Interviewer: How does a nanobody grip a site that mixes greasy side chains, charges and exposed backbone, where any polar group it buries needs a new partner?

Designer: That is the problem posed by this archaeal DUF1805 domain-containing protein. Every structure and outcome here is a model's prediction, plausible but untested.

Interviewer: The target sequence is: MIQIQKIENSTGIRIEMQNAPLLLLIAEKGFIACGYLNIEIAEKIGDCACAVSGVKTFEDVLNAKIDVMTSRAKELGIVEGMPCSEALKLMG

The starting nanobody, our first template, is: EVQLVESGGGLVQAGGSLRLSCVASGIGSFSKPMAWYRQPPGNERDWVATIAGDLKSYADSVKGRFTVSRDNAKNTLYLQMNSLEPEDTATYYCWDNGREIWGQGTLVTVSS

Here is the predicted structure of the unmutated complex.
């Protein structure tokens, strides 16, 4: 099953995988993903990206605290421990 | 080597105010994104506020009471803390997001 909905200033995508959902929140200047994202690849591509782990719902993502991010996300002012809901505001 | 030094902590009664300062010493200036964190006794370090250019962000627990600001000419970051509560008791640290360095911390104790 694939679920797509508006989440604040982003497009939320939730895909049922085999053992955990793939979760994405895609905003104008960047995106937040669950632990399926390879942050090192996002860094090489030059994405503004953050990843969080242990999330199963869009609400889980919004409340999760940023722990890994690309250098472009750092330049926007995203810091470790910031809730994703605040990070999305910087990406929008 | 750049070092961050916080000051302005101390003992204050609930309802009171304090202003914390963080000064960069050595060569260079603060990165565009700077932040304040705090570590309550026996707990993990929590994010408090971030300033990046004109943009300011705050943790929900401090919104409306704390204000982050910076003076680039003096290479100084500030945290104005108003309406302090005992739950604000913590060691406060400044964080340079671009350089990824911590200050040494300044203790704030809020008594009832």
């Amino acid at each position: 099953m694939i679920q797509i909905q508006k989440i604040e200033n982003s497009t939320g995508i939730r895909i049922e995988m085999q053992n955990a959902p793939l979760l994405l929140l895609i905003a104008e200047k960047g995106f937040i993903a669950c632990g399926y994202l390879n942050i090192e690849i996002a860094e090489k591509i030059g994405d503004c990206a953050c990843a969080v782990s242990g999330v199963k719902t869009f609400e889980d993502v919004l409340n999760a605290k940023i722990d890994v991010m690309t250098s472009r996300a750092k330049e926007l002012g995203i810091v470790e421990g910031m809730p994703c809901s605040e990070a999305l505001k910087l990406m929008g | 080597e750049v070092q961050l030094v916080e000051s302005g902590g101390g003992l204050v009664q609930a309802g009171g105010s304090l202003r914390l300062s963080c000064v960069a010493s050595g060569i260079g200036s603060f990165s565009k994104p700077m932040a304040w964190y705090r570590q309550p006794p026996g707990n993990e370090r929590d994010w408090v506020a971030t300033i990046a250019g004109d943009l300011k962000s705050y943790a929900d627990s401090v919104k409306g009471r704390f204000t982050v600001s910076r003076d680039n000419a003096k290479n100084t970051l500030y945290l104005q803390m108003n309406s302090l509560e005992p739950e604000d008791t913590a060691t406060y640290y400044c964080w340079d997001n671009g350089r990824e360095i911590w200050g040494q911390g300044t203790l704030v104790t809020v008594s009832s």

Numbering is sequential along each chain, not by antibody convention. What holds them together?

Designer: The binder's framework Trp47 lies across the target's Val79, Gly81, Met82, Pro83 and Glu86. Framework Tyr37 hydrogen-bonds to the backbone of target Glu80, and Lys63 forms a salt bridge with target Glu86. CDR2 and CDR3 add further contacts.

Interviewer: Take L55T with S57Y, in CDR2. Leu55 rests on the target's Leu90, while Ser57 grazes its Glu86 and Leu90.

Designer: Predicted affinity falls sharply, and the mutant has no reliable binding position. Lost hydrophobic contact or crowding by tyrosine could be responsible.

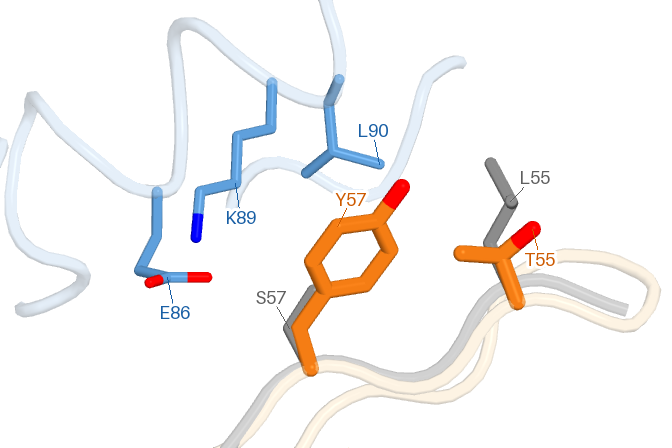
L55T and S57Y, with old side chains gray, new ones orange, and target Glu86, Lys89 and Leu90 blue. In every panel, a dashed line is a polar contact in that particular model; some don't hold up in repeat predictions, and the text doesn't count them.

Interviewer: What about N97Q? In CDR3, Asn97 hydrogen-bonds to the target backbone at Lys74 and Ile78, and touches Val79.

Designer: The predicted effect is negative. Glutamine touches Lys74 and Val79 and keeps the Ile78 bond, but loses the one to Lys74. In this template, its extra methylene may misplace the amide.

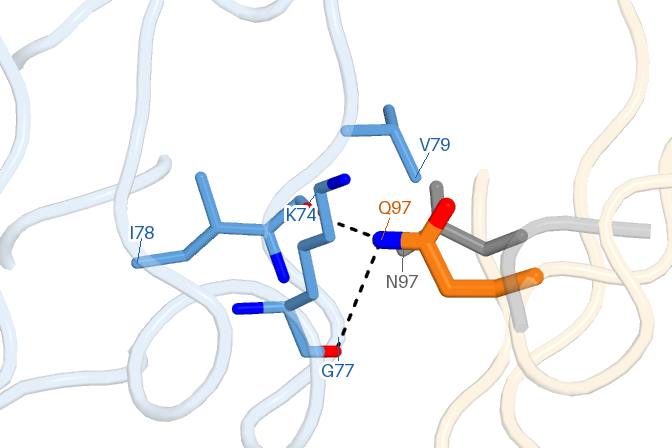
N97Q beside target Lys74, Gly77, Ile78 and Val79.

Interviewer: And N97Y at that backbone-binding position, with A35F in CDR1, where alanine just reaches target Val79?

Designer: That mutant scores far below the template, with no dependable placement. Tyrosine removes the amide, and either ring may be too bulky.

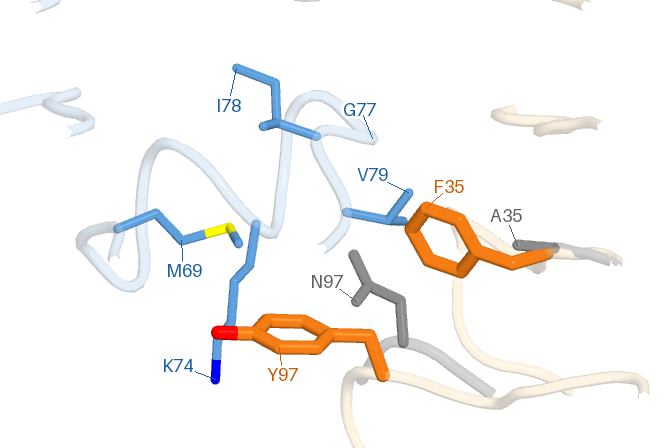
A35F and N97Y, overlaid on the template's pose, near target Lys74, Gly77, Ile78 and Val79.

Interviewer: In CDR2, Ala52 brushes the target's Leu76 and Gly77. What does A52T do?

Designer: It is predicted to be beneficial, and this mutant becomes the template. Threonine settles against Gly77. Glycine has no side chain, so a slightly larger binder residue probably fills the space above it.

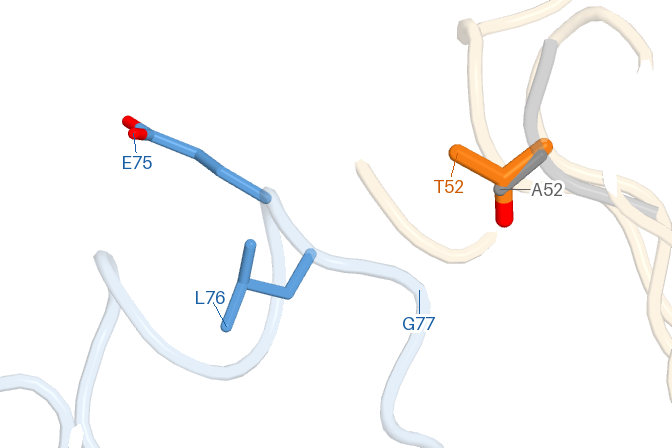
A52T beside target Glu75, Leu76 and Gly77.

Interviewer: How about M34L in CDR1? Met34 makes no persistent contact with the target.

Designer: The predicted effect is strongly negative. Leucine makes none either, so contacts don't explain it. This position usually faces a nanobody's core and may support the loop.

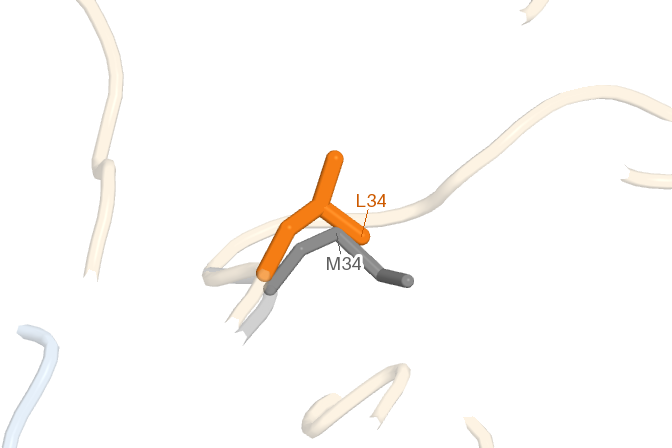
M34L, with no target residue close enough to show.

Interviewer: Consider T50H. In this template, CDR2's Thr50 lightly contacts the target's Gly77, Val79 and Met82.

Designer: Predicted affinity drops steeply, and the placement becomes uncertain. A rigid, polar ring probably fits poorly against this largely nonpolar patch.

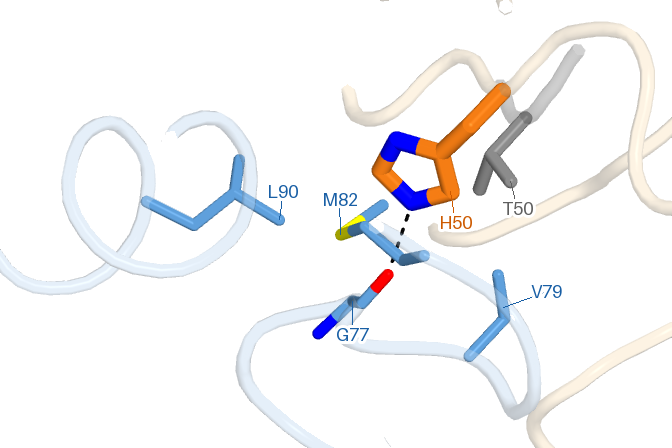
T50H near target Gly77, Val79, Met82 and Leu90.

Interviewer: And T52Y, replacing the threonine that sits against target Gly77?

Designer: It scores far below the template, without a convincing docked position. The gap that suits threonine seems too shallow for an aromatic ring.

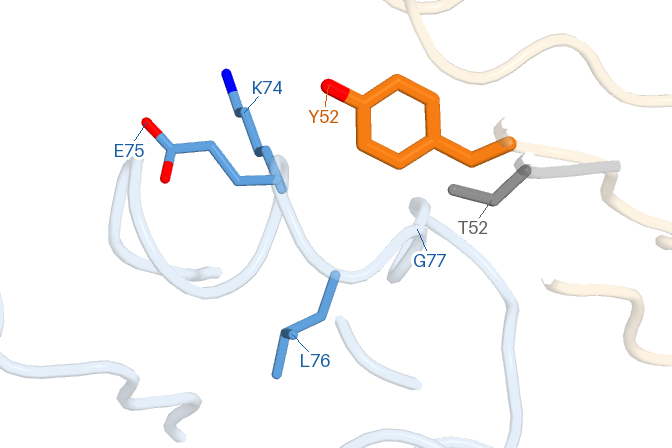
T52Y near target Lys74, Glu75, Leu76 and Gly77.

Interviewer: Now L55R, S57L and E100S. Here Leu55 only skims target Leu90, and Ser57 skims target Met82, Glu86 and Leu90. CDR3's Glu100 has a salt bridge to target Lys74.

Designer: Predicted affinity rises, and all three enter the template. Arg55 hydrogen-bonds to the backbone of target Lys89 and leans on Leu90. Leu57 nestles against target Met82, Lys89 and Leu90, while Ser100 hydrogen-bonds to Lys74. The binder's Thr50 also gains contact with Met82, and Thr52 bonds to the backbone of target Leu76. Better coverage of the hydrophobic patch is a plausible reason, though no single replacement can be credited.

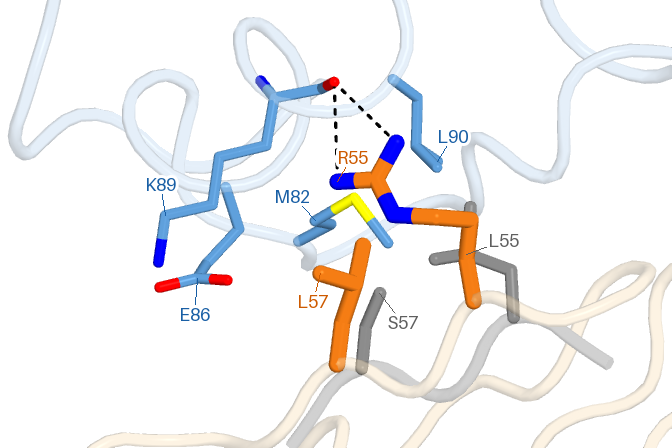
L55R and S57L beside target Met82, Glu86, Lys89 and Leu90.

Interviewer: What of T52K, L57K and N97S? Thr52 and Asn97 bond to target backbone, and Leu57 covers that patch.

Designer: The combination is predicted to be strongly deleterious, leaving no trustworthy arrangement. Lysine may be too long at 52 and repelled by target Lys89 at 57, while serine may be too short at 97.

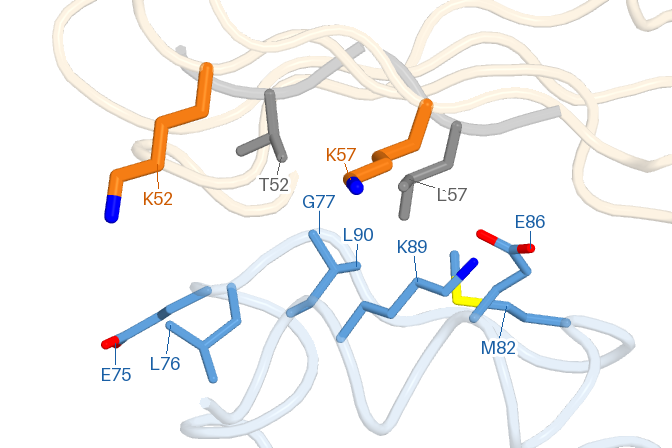
T52K and L57K near target Leu76, Gly77, Met82, Lys89 and Leu90.

Interviewer: Then P33N, L57A and Y58W? CDR1's Pro33 rests on target Gly77, Leu57 covers target Met82, Lys89 and Leu90, and CDR2's Tyr58 grazes target Glu86.

Designer: The predicted effect is large and negative. Asn33 and Trp58 keep the old contacts, but Ala57 no longer reaches the target. The binder also loses Thr52's backbone bond, Lys63's salt bridge and Tyr37's contact with target Val79. Shortening residue 57 may loosen the interface, but its share isn't isolated.

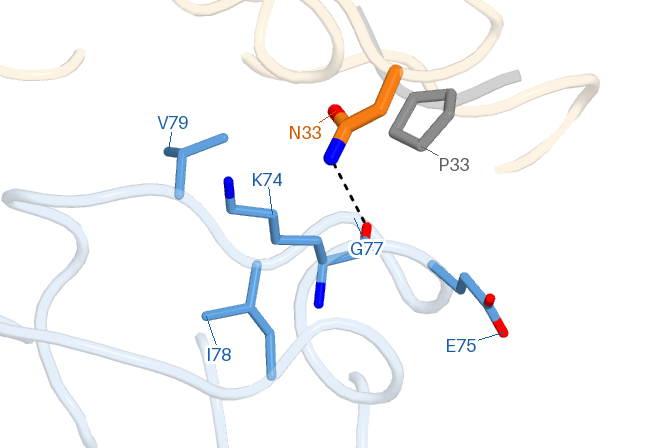
P33N near target Lys74, Gly77, Ile78 and Val79.

Interviewer: How do A35H, T52L and N97E fare? Ala35 is at the edge of target Val79, while Thr52 and Asn97 make their backbone bonds.

Designer: Far below the template, with the binding mode unresolved. Leucine and charged glutamate cannot donate side-chain hydrogen bonds to backbone carbonyls, and histidine may crowd Val79. Any of these could matter.

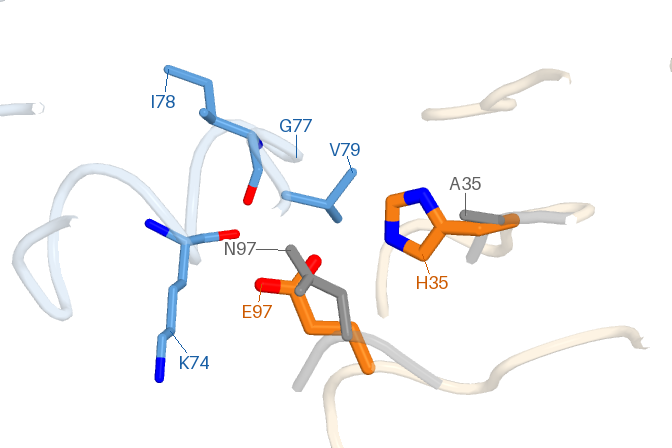
A35H and N97E near target Lys74, Gly77, Ile78 and Val79.

Interviewer: Take A35F, Y58M and S100D. Ala35 and Tyr58 lightly touch target Val79 and Glu86 respectively, and Ser100 bonds to target Lys74.

Designer: Predicted affinity falls heavily, and no well-defined complex emerges. Every mutant enlarging Ala35 has fared badly, which suggests limited room, although each carries other replacements.

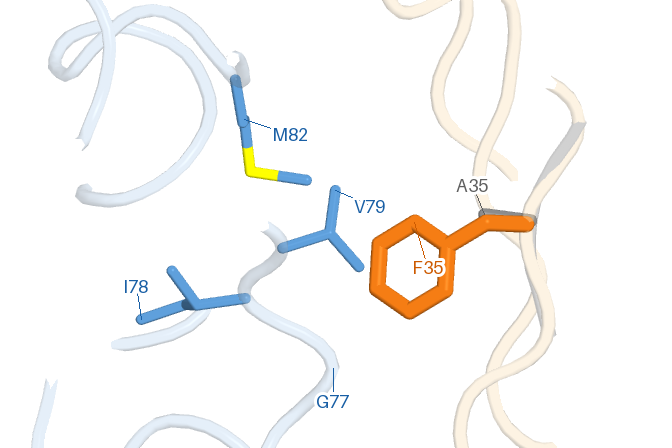
A35F, overlaid on the template's pose, near target Gly77, Ile78, Val79 and Met82.

Interviewer: What about P33V with N97Q? Pro33 lies on target Gly77, and Asn97 bonds to the backbone of target Lys74 and Ile78 and touches Val79.

Designer: The predicted effect is positive, giving a new template. Val33 stays on Gly77, and Gln97 keeps both backbone bonds while resting against Lys74 instead of Val79. Leu57 trades target Met82 for Glu86, Tyr37 leaves Val79, and Ser100 loses its bond. Since N97Q alone scored below the starting design, context seems to matter: valine or the intervening replacements may let the longer amide align.

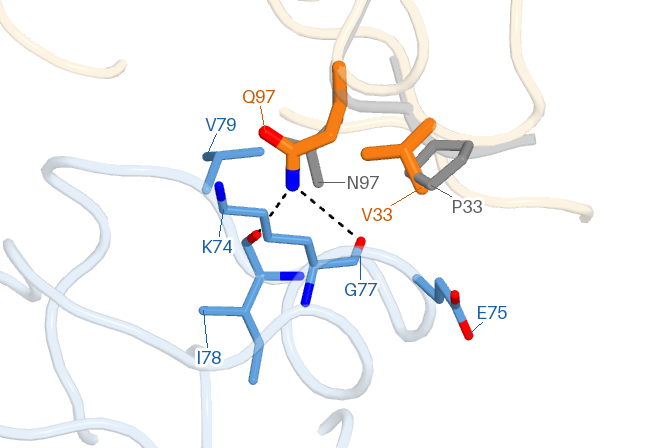
P33V and N97Q beside target Lys74, Gly77, Ile78 and Val79.

Interviewer: And G28L? This CDR1 glycine has no lasting target contact.

Designer: It is predicted to be neutral, so the template stands. Leucine also stays clear of the target, presumably leaving the interface undisturbed.

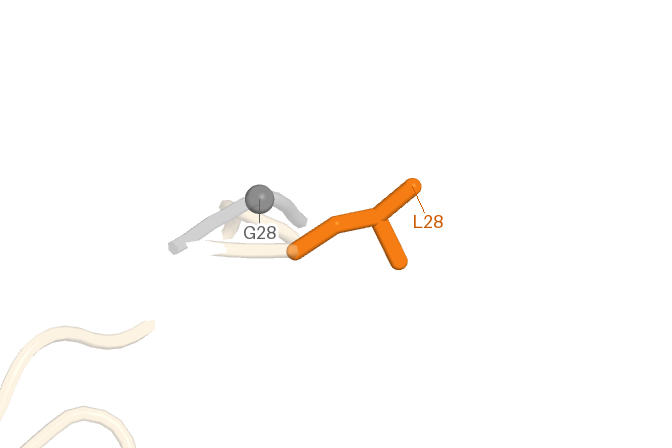
G28L, with no target residue near enough to draw.

Interviewer: Consider S29G in CDR1 with S100K in CDR3. Neither serine now holds on to the target.

Designer: This mutant scores below the template. Neither new residue engages the target, so contacts offer no explanation. Extra loop flexibility or repulsion from target Lys74 is only a guess.

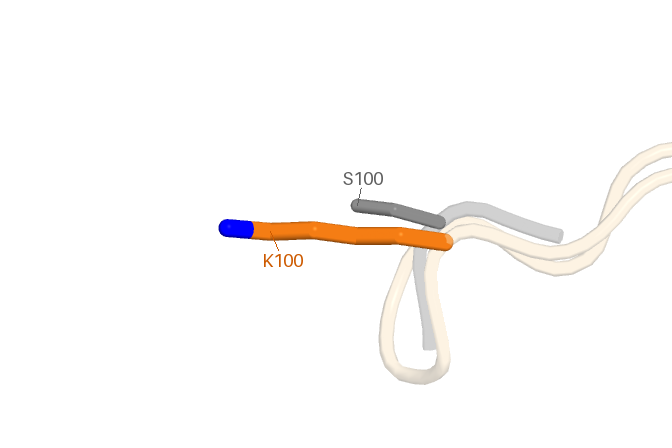
S29G and S100K's mutant in a close-up of S100K, with no target residue in range.

Interviewer: What happens with D54G and K56T, at CDR2 positions without stable target contacts?

Designer: Predicted affinity is essentially unchanged, and the template is kept. The new residues remain off the interface, so the lost charges probably matter little.

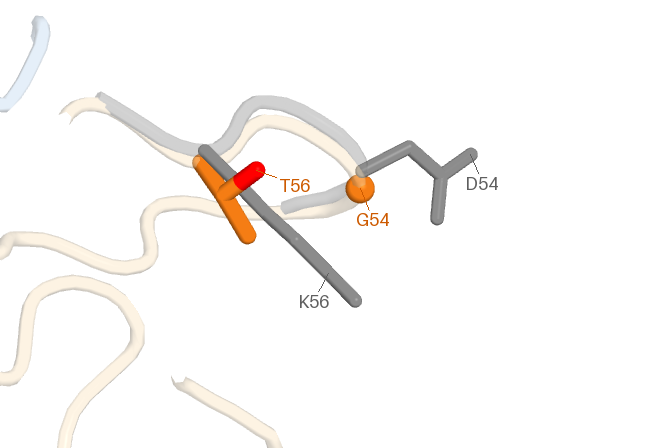
D54G and K56T, with no target residue close enough to appear.

Interviewer: And V33A, R55I and L57S? Val33 sits on target Gly77, Arg55 engages target Lys89 and Leu90, and Leu57 contacts those two and Glu86.

Designer: They are predicted to be strongly deleterious together. All three new residues make only glancing contact. Backbone bonds disappear from position 55 to target Lys89, from Thr52 to target Leu76, and from Gln97 to target Lys74. The shorter side chains probably leave the binder poorly seated.

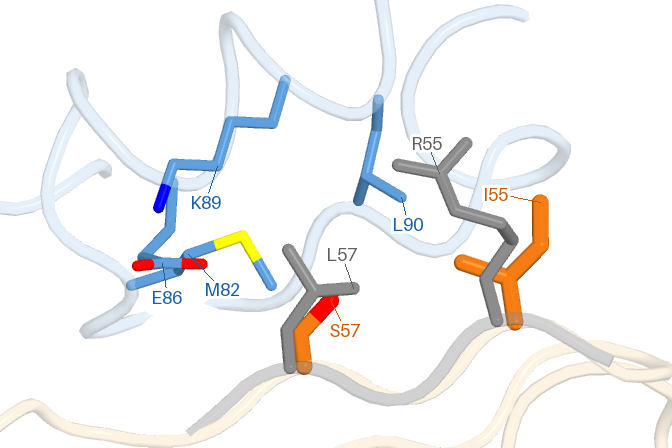
R55I and L57S near target Met82, Glu86, Lys89 and Leu90.

Interviewer: Which design comes out best overall?

Designer: The template carrying P33V, A52T, L55R, S57L, N97Q and E100S. It scores far above the start, with a confidently predicted interface.

Its sequence is: EVQLVESGGGLVQAGGSLRLSCVASGIGSFSKVMAWYRQPPGNERDWVATITGDRKLYADSVKGRFTVSRDNAKNTLYLQMNSLEPEDTATYYCWDQGRSIWGQGTLVTVSS

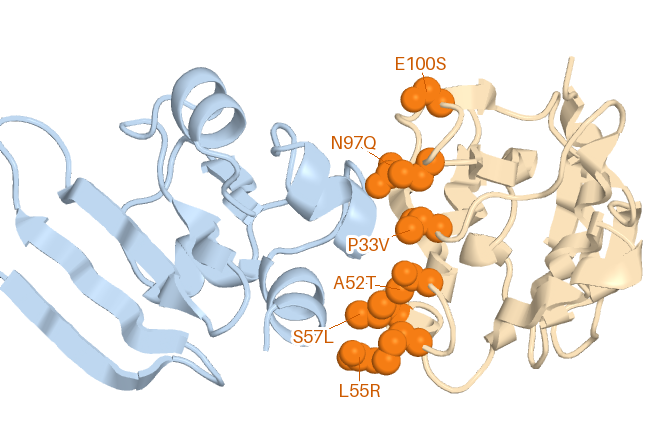
The final complex, with the target pale blue, the binder pale orange and side chains differing from the start as orange spheres.

Interviewer: So what does this target want from a binder?

Designer: The predictions favor compact side chains around the target's Gly77 loop: valine at binder position 33, threonine at 50 and 52, and probably alanine at 35. They favor hydrogen bonds to exposed target backbone, from Thr52 to Leu76, from Arg55 to Lys89, and from an amide at 97 to Lys74 and Ile78, with the preferred amide length depending on context. Leu57 supplies hydrophobic contact around target Leu90. Framework Trp47, Tyr37 and Lys63 anchor the modelled interface, though none is varied here.

They disfavor replacing the binder's Met34 with leucine and putting rings at 50 or 52. With less certainty, since those replacements come in combinations, they also argue against bulk at 35, losing the amide at 97, and small or charged residues at 57.